# Antibody substitutions against an acyl carrier protein

The target was an acyl carrier protein from Sandarakinorhabdus.

Target sequence: MTLIDQIRDVFLTELGIPEEEFAPTLAYGAIPEWDSASHMVIVTALEERFGIMFESDELVELSTVARIEEALKAKGVEDGGAA

Starting antibody Fv, with heavy and light chains each numbered sequentially: VH: DVQLQESGPSLVKPSQTLSLTCSVTGDSSTNNDVSWIRKFPGNRLEYMGFVFFLDLTYYNPSLKSRISITRDTSKNQYYLDLNSVTTEDTATYYCANFLLDYWGQGTLVTVSA VL: DIVLTQSPATLSVTPGNSVSLSCRASQSIDVALHWYQQKSHESPRLLIKYTSERVSGIPSRFSGSGSGTDFTLSINSVETEDFGMYFCQQDKTSNRTFGGGTKLEIK

The two are predicted to dock like this:
Amino acid sequence: MTLIDQIRDVFLTELGIPEEEFAPTLAYGAIPEWDSASHMVIVTALEERFGIMFESDELVELSTVARIEEALKAKGVEDGGAA
Amino acid sequence: DVQLQESGPSLVKPSQTLSLTCSVTGDSSTNNDVSWIRKFPGNRLEYMGFVFFLDLTYYNPSLKSRISITRDTSKNQYYLDLNSVTTEDTATYYCANFLLDYWGQGTLVTVSA
Amino acid sequence: DIVLTQSPATLSVTPGNSVSLSCRASQSIDVALHWYQQKSHESPRLLIKYTSERVSGIPSRFSGSGSGTDFTLSINSVETEDFGMYFCQQDKTSNRTFGGGTKLEIK
């Protein structure tokens, strides 16, 4: 699975949204399912899935799917290869 | 729907602190976030920063030494403090939500001796 | 800072004609470009988000296009209520910046 596919899995699972609502441009607050409470649920789920921790000053940058992908790459998370 | 309204003084003297309040009402799952934006004479817009839930903040680097954005969630109020103002801080000040799709009416603040 | 350069500064148009407004970024912002309208004595109004996504309630005569550094807002068959200021804004980084604006005025 690619990194974006794994991020999609987290969003669909934790927010309970249809796949059509997921896109790199999806942003915090753009849909009612992504609010302050569910944001922390998403962050926790990403930390668990990828075995990383976000610092508090990083949390403010995680406002879109695209920014989340960039932040994960900056922490050394890579696309899952075919194995 | 979300409604935002700015309030505060319309005149501030140089070297003082400009303090504004944004009051937020209405039905929104994103009531925990507010941005501040200002529009200078001559139609230049400047994004000043925002405050999120858990008091997470971002400040425009050009203002970082002078700006503070805070909130009181029990009152649904958000505050802008801009220290050590000069006449160059004369502008219309707006509050808005994080996505910038809901804006207050704006309040003109003049900095003058 | 990511600088957004809007052109022209002023655009005069007869109602019924079509126009295009330009916004150029100093570096790639992918599609993270939003367009706002501001009429006299009003607050800015979001028209288009992420280059081409029209906000609900915005008339279909408004459309956006572009990517990377070059972006366009198109208004087909301008109506009298469309006159005012138009601003672009980048959202690639938290240091959000606005363009200098284009004034759309009656010819």

All structures and outcomes here were computed, so better and worse refer to predictions, not measured affinities.

## Heavy D33I/light D91T

Heavy Asp33 hydrogen-bonded to target Tyr28, while light Asp91 held target Arg67 through a salt bridge and a backbone hydrogen bond. Replacing both was predicted to weaken binding greatly, and no reliable complex emerged. Neither new side chain could pair with arginine's charge, and isoleucine could not hydrogen-bond, so either loss may have mattered.

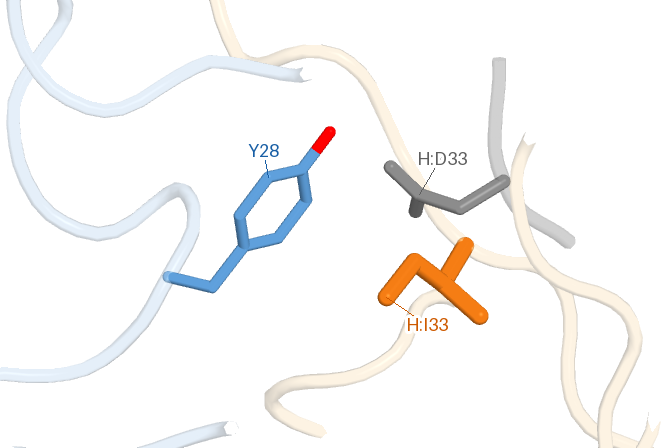
Heavy D33I near target Tyr28, with the old side chain gray, the new one orange and target residues blue. Throughout, dashed lines are the polar contacts of just the one model drawn; only those that persist from model to model count as bonds in the text.

## Light Y50M/S94G

Light Tyr50 rested against target Thr25, and light Ser94 hydrogen-bonded to target Glu61 and Arg67. This variant was predicted to weaken binding. Methionine still reached Thr25, but glycine kept only a backbone bond to Glu61, suggesting that the serine hydroxyl had been useful.

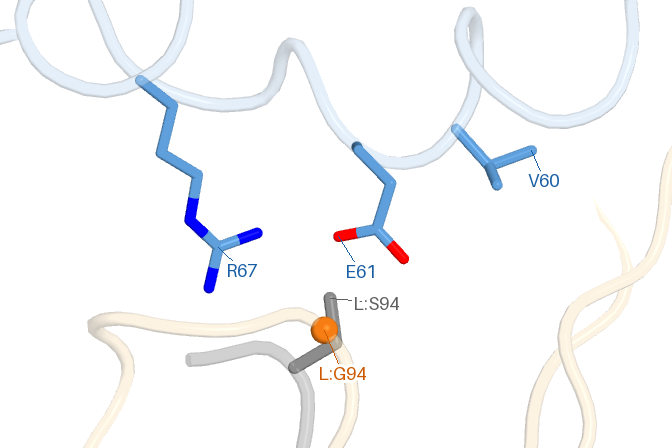
Light S94G beside target Val60, Glu61 and Arg67.

## Heavy S29G/F53Y/light S94G

Heavy Ser29 had no stable contact, heavy Phe53 lay against target Tyr28, Ser36, His39 and Met40, and light Ser94 bonded to target Glu61 and Arg67. The substitutions were predicted to weaken binding. The new tyrosine retained only Ser36 and Met40, while light Gly94 merely grazed its partners. Either loss could have contributed.

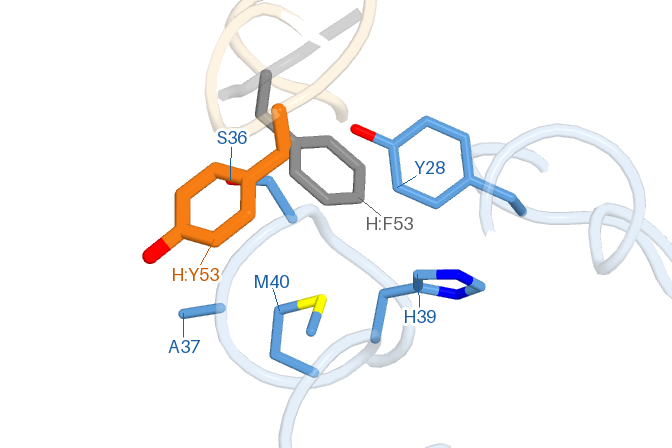
Heavy F53Y among target Tyr28, Ser36, His39 and Met40.

## Heavy L99D/light D91E

Heavy Leu99 covered target Gly29 and Ala30, and light Asp91 paired with target Arg67. A large weakening of binding was predicted, with no dependable pose. Aspartate may have been too polar for the small, uncharged patch, or glutamate too long for the original salt bridge.

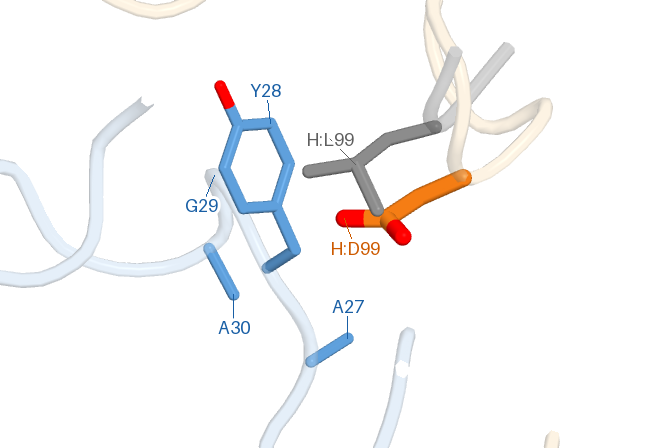
Heavy L99D near target Gly29 and Ala30.

## Heavy Y58E/light D91S

Heavy Tyr58, which lacked a steady contact, was replaced along with light Asp91, the partner of target Arg67. Binding was again predicted to weaken sharply, and the antibody could not be placed with confidence. Suspicion grew around light Asp91, although it had never been changed alone.

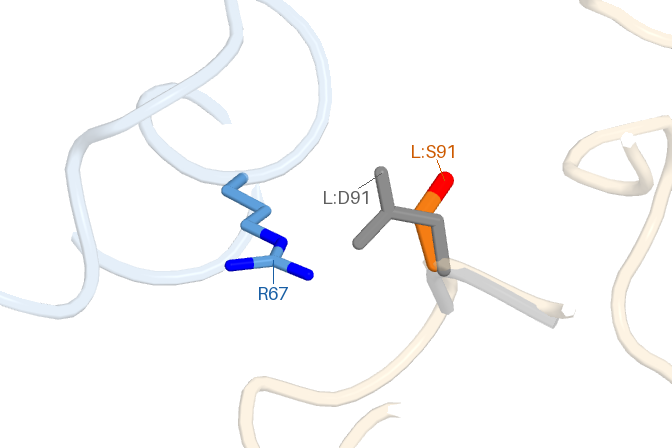
Light D91S near target Arg67, with the variant overlaid on the earlier design's pose.

## Heavy V34L/light S94N

Heavy Val34 made no lasting target contact, whereas light Ser94 bonded to target Glu61 and Arg67. This pair was predicted to strengthen binding and became the incumbent. Asparagine kept both bonds and added one to the backbone of target Val60, a residue that heavy Leu56 now also touched. The longer amide, both donor and acceptor, plausibly suited this polar site, though heavy Leu34 may have helped indirectly.

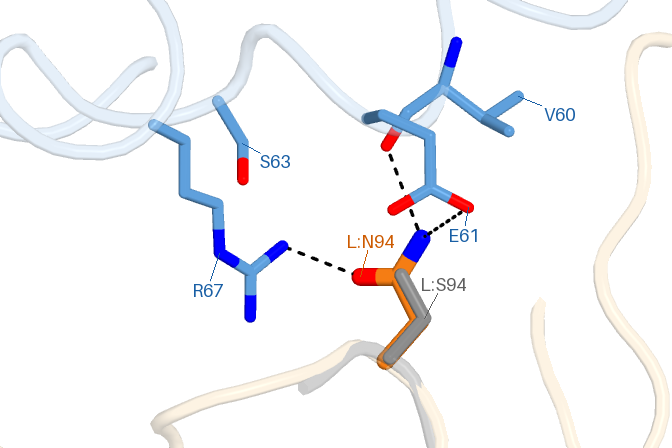
Light S94N beside target Val60, Glu61 and Arg67.

## Heavy F52Y/F53Y

Heavy Phe52 packed against target Tyr28 and Val60, and heavy Phe53 against target Tyr28, Ser36, His39 and Met40. Adding a hydroxyl to each was predicted to weaken binding. Heavy Tyr52 kept those partners, while heavy Tyr53 hydrogen-bonded to His39 but left Tyr28 and Ser36. Lost packing, or the cost of burying a hydroxyl, may have outweighed the new bond.

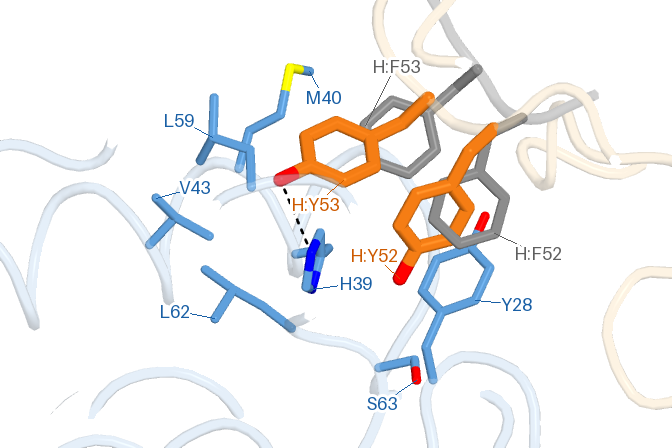
Heavy F52Y/F53Y near target Tyr28, His39 and Met40.

## Heavy F50L/F53Y/light E53Q

Heavy Phe50 touched target Val60, heavy Phe53 occupied the patch around target His39, and light Glu53 hydrogen-bonded to target Thr25. Together the substitutions were predicted to strengthen binding, giving a new incumbent.

Leucine and glutamine preserved their predecessors' contacts. Heavy Tyr53 now bonded to His39 while also packing on it and on target Ser36 and Met40, and heavy Phe98 gained target Tyr28. Removing a negative charge may also have helped against this acidic protein. Since F53Y had appeared in weaker variants too, its value probably depended on the accompanying substitutions.

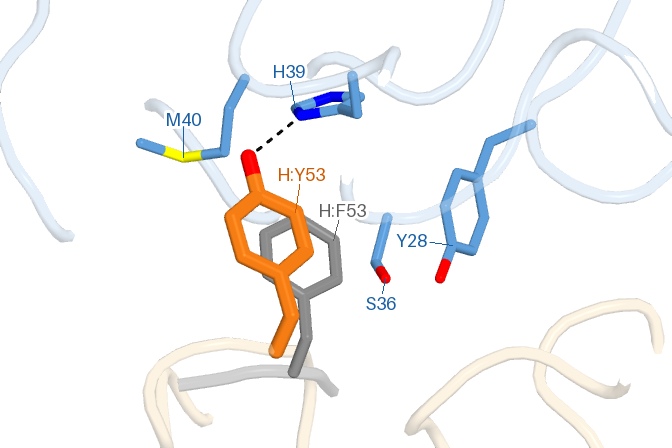
Heavy F53Y among target Tyr28, Ser36, His39 and Met40.

## Heavy F98I/light Y50F

Heavy Phe98 contacted target Tyr28 and Ser63, and light Tyr50 contacted target Thr25. The variant was predicted to strengthen binding and replaced the incumbent. Isoleucine kept only Tyr28, but light Phe50 reached target Thr64 as well as Thr25. Without its hydroxyl, the ring may have settled better against the threonines, although neither substitution was tested separately.

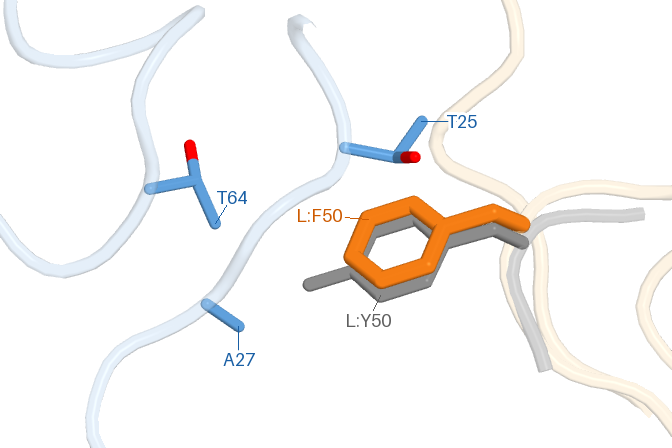
Light Y50F beside target Thr25 and Thr64.

## Heavy Y53W/L99F

Heavy Tyr53 bonded to target His39 and packed around it, while heavy Leu99 covered target Gly29 and Ala30. Enlarging both was predicted to weaken binding. Tryptophan reached target Val43 and bonded to the Ser36 backbone instead of His39, and phenylalanine shifted to target Ala27, Tyr28 and Ser63. Heavy Phe52, Tyr58 and Ile98 all lost contacts, suggesting that the bulk disturbed neighboring packing.

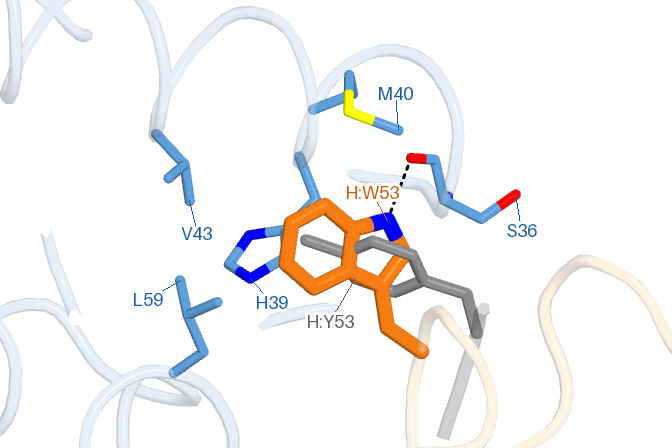
Heavy Y53W among target Ser36, His39, Met40 and Val43.

## Heavy T30E/Y53R

Heavy Thr30 only brushed target Ser36, whereas heavy Tyr53 engaged target Ser36, His39 and Met40. Introducing charges at both positions was predicted to weaken binding. Glutamate found no steady partner, and arginine lost Ser36 and the hydrogen bond to His39. A flexible, charged chain seemed a poor substitute for the ring.

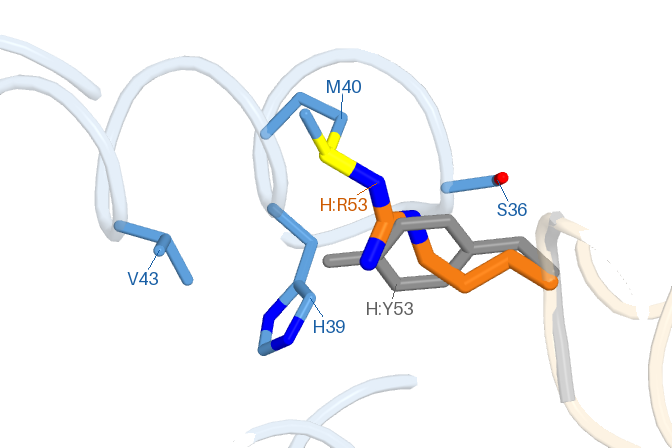
Heavy Y53R near target Ser36, His39 and Met40.

## Heavy N31E/L56D/I98K

Heavy Asn31 skimmed target Tyr28, Asp35 and Ser36. Heavy Leu56 lay on target Ser56, Leu59 and Val60, and heavy Ile98 on target Tyr28. The prediction was for much weaker binding, without a credible pose. Charges facing largely nonpolar surfaces were a likely cause, and heavy Glu31 may also have repelled Asp35.

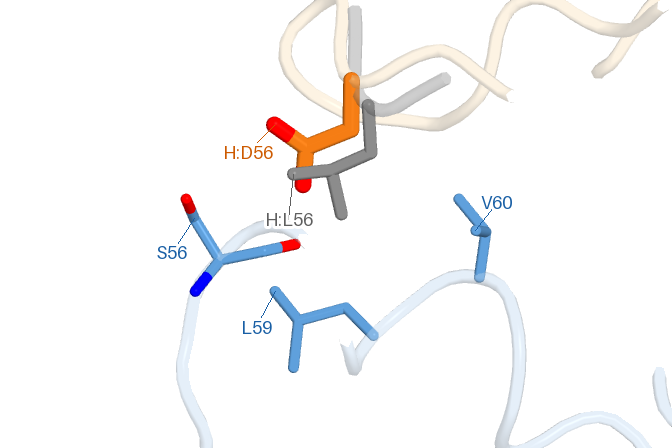
Heavy L56D near target Ser56, Leu59 and Val60.

## Heavy F52I/light N94H

In the incumbent, heavy Phe52 spanned target Tyr28, His39 and Val60, while light Asn94 bonded to target Val60, Glu61 and Arg67. Their replacement was predicted to weaken binding substantially. Isoleucine reached only Val60, and histidine lost the hydrogen bonding to Glu61. Both aromatic packing and the polar network appeared to suffer.

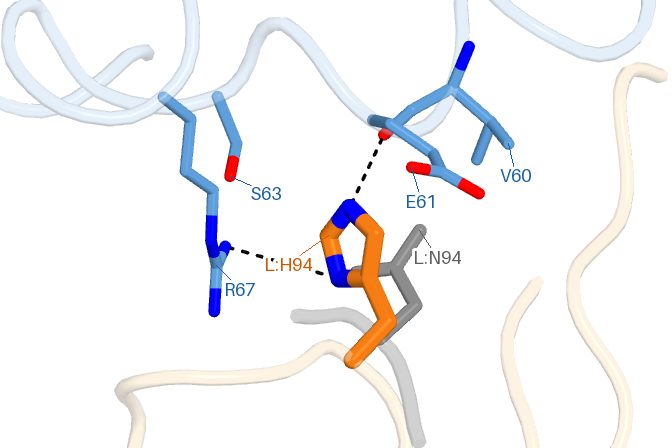
Light N94H beside target Val60, Glu61 and Arg67.

## Heavy F52L/light F50Y/N94S

Heavy Phe52 bridged target Tyr28, His39 and Val60, light Phe50 covered target Thr25 and Thr64, and light Asn94 bonded to target Val60, Glu61 and Arg67. This combination was predicted to weaken binding greatly. Leucine kept only Val60, tyrosine lost Thr64, and serine missed the Val60 backbone. Like isoleucine, leucine apparently could not span the surface covered by heavy Phe52.

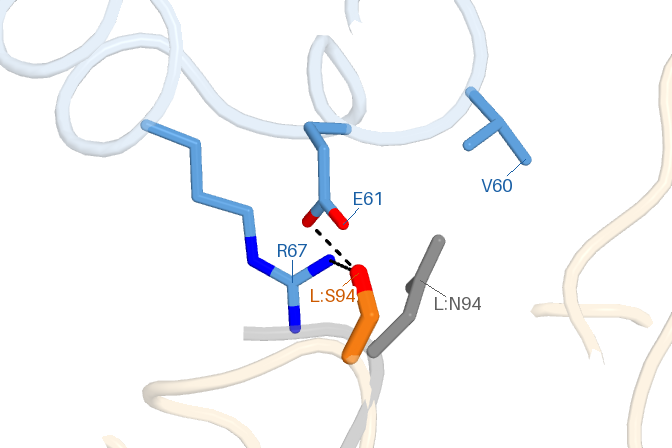
Light N94S beside target Val60, Glu61 and Arg67.

## Light F50I/R96H

Light Phe50 lay across target Thr25 and Thr64, while light Arg96 sat near the like charge of target Arg67. Much weaker binding was predicted for this variant. Isoleucine lost Thr64, histidine hardly reached Arg67, and several heavy-chain contacts shifted or disappeared. Any relief of repulsion apparently failed to offset the altered packing.

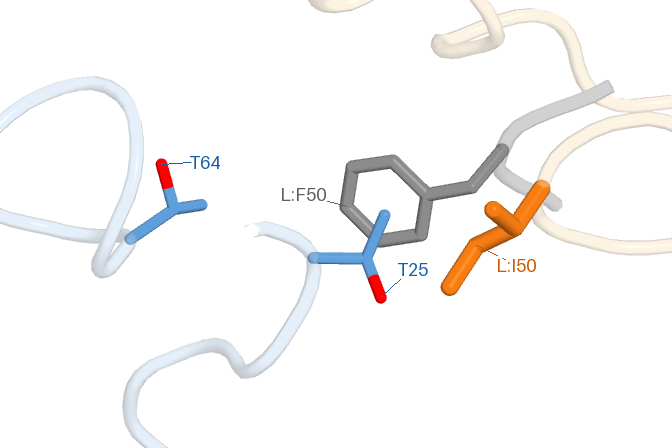
Light F50I beside target Thr25 and Thr64.

## Heavy L56P/light F50W/D91G

Heavy Leu56 contacted target Ser56, Leu59 and Val60, light Phe50 the two target threonines, and light Asp91 target Arg67. Changing all three was predicted to weaken binding severely and left no trustworthy pose. Loss of the salt bridge, a loop strained by proline or crowding by tryptophan could each have been responsible.

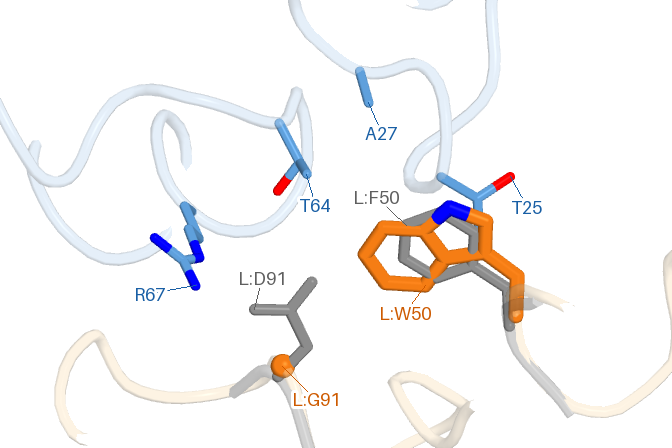
Light F50W/D91G near target Thr25, Thr64 and Arg67, with the variant overlaid on the earlier design's pose.

## Heavy L50F/light F50Y

Heavy Leu50 touched target Val60, and light Phe50 touched target Thr25 and Thr64. Restoring the starting residues was predicted to weaken binding greatly. Phenylalanine kept Val60, but tyrosine again missed Thr64. Heavy Tyr53 lost target Ser36, heavy Tyr58 lost Val60, and light Asn94 lost its backbone bond to target Glu61. At least one of the smaller side chains therefore seemed to help seat the wider interface.

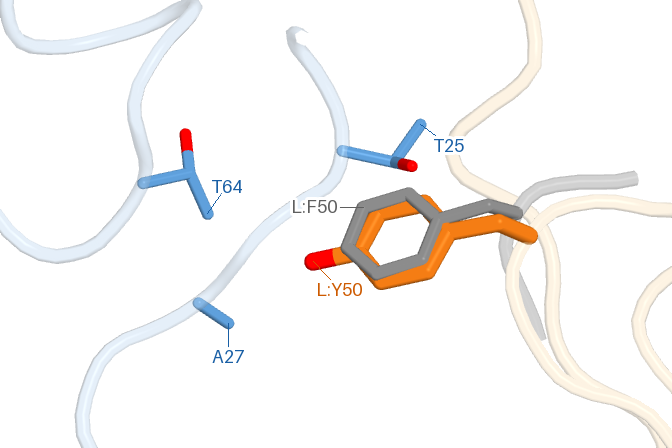
Light F50Y beside target Thr25 and Thr64.

## The final design

The best design carried heavy V34L/F50L/F53Y/F98I and light Y50F/E53Q/S94N. Its interface was modelled with confidence, and it was predicted to bind far more strongly than the starting antibody.

Final sequence: VH: DVQLQESGPSLVKPSQTLSLTCSVTGDSSTNNDLSWIRKFPGNRLEYMGLVFYLDLTYYNPSLKSRISITRDTSKNQYYLDLNSVTTEDTATYYCANILLDYWGQGTLVTVSA VL: DIVLTQSPATLSVTPGNSVSLSCRASQSIDVALHWYQQKSHESPRLLIKFTSQRVSGIPSRFSGSGSGTDFTLSINSVETEDFGMYFCQQDKTNNRTFGGGTKLEIK

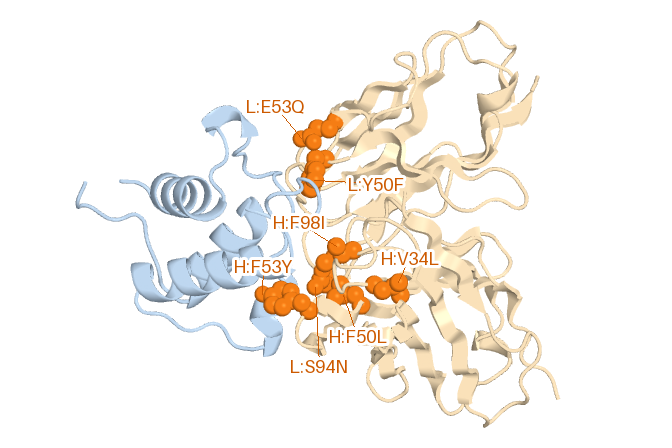
The final complex, with the target pale blue, the antibody pale orange and side chains differing from the start shown as orange spheres.

## What the predictions favored

Around target Val60, Glu61 and Arg67, the predictions favored precise polar partners: aspartate at light 91, asparagine at light 94, and backbone hydrogen bonds to Arg67 from light 91 to 93.

Elsewhere they favored closely fitted, mostly nonpolar side chains. Leucines at heavy 50 and 56, with heavy Tyr58, covered target Val60. Heavy Phe52 linked that residue to target Tyr28 and His39, while heavy Tyr53 bonded to His39 and packed against target Ser36 and Met40. Heavy Ile98 and Leu99 covered the target loop from Tyr28 to Ala30. Light Phe50 spanned target Thr25 and Thr64, with light Gln53 bonding to Thr25.

The predictions argued against replacing light Asp91, placing charges on the packing surfaces, removing the ring at heavy 52 or light 50, and enlarging heavy 53 and 99 together. Because every variant combined substitutions, these preferences were better supported as a set than at any single position.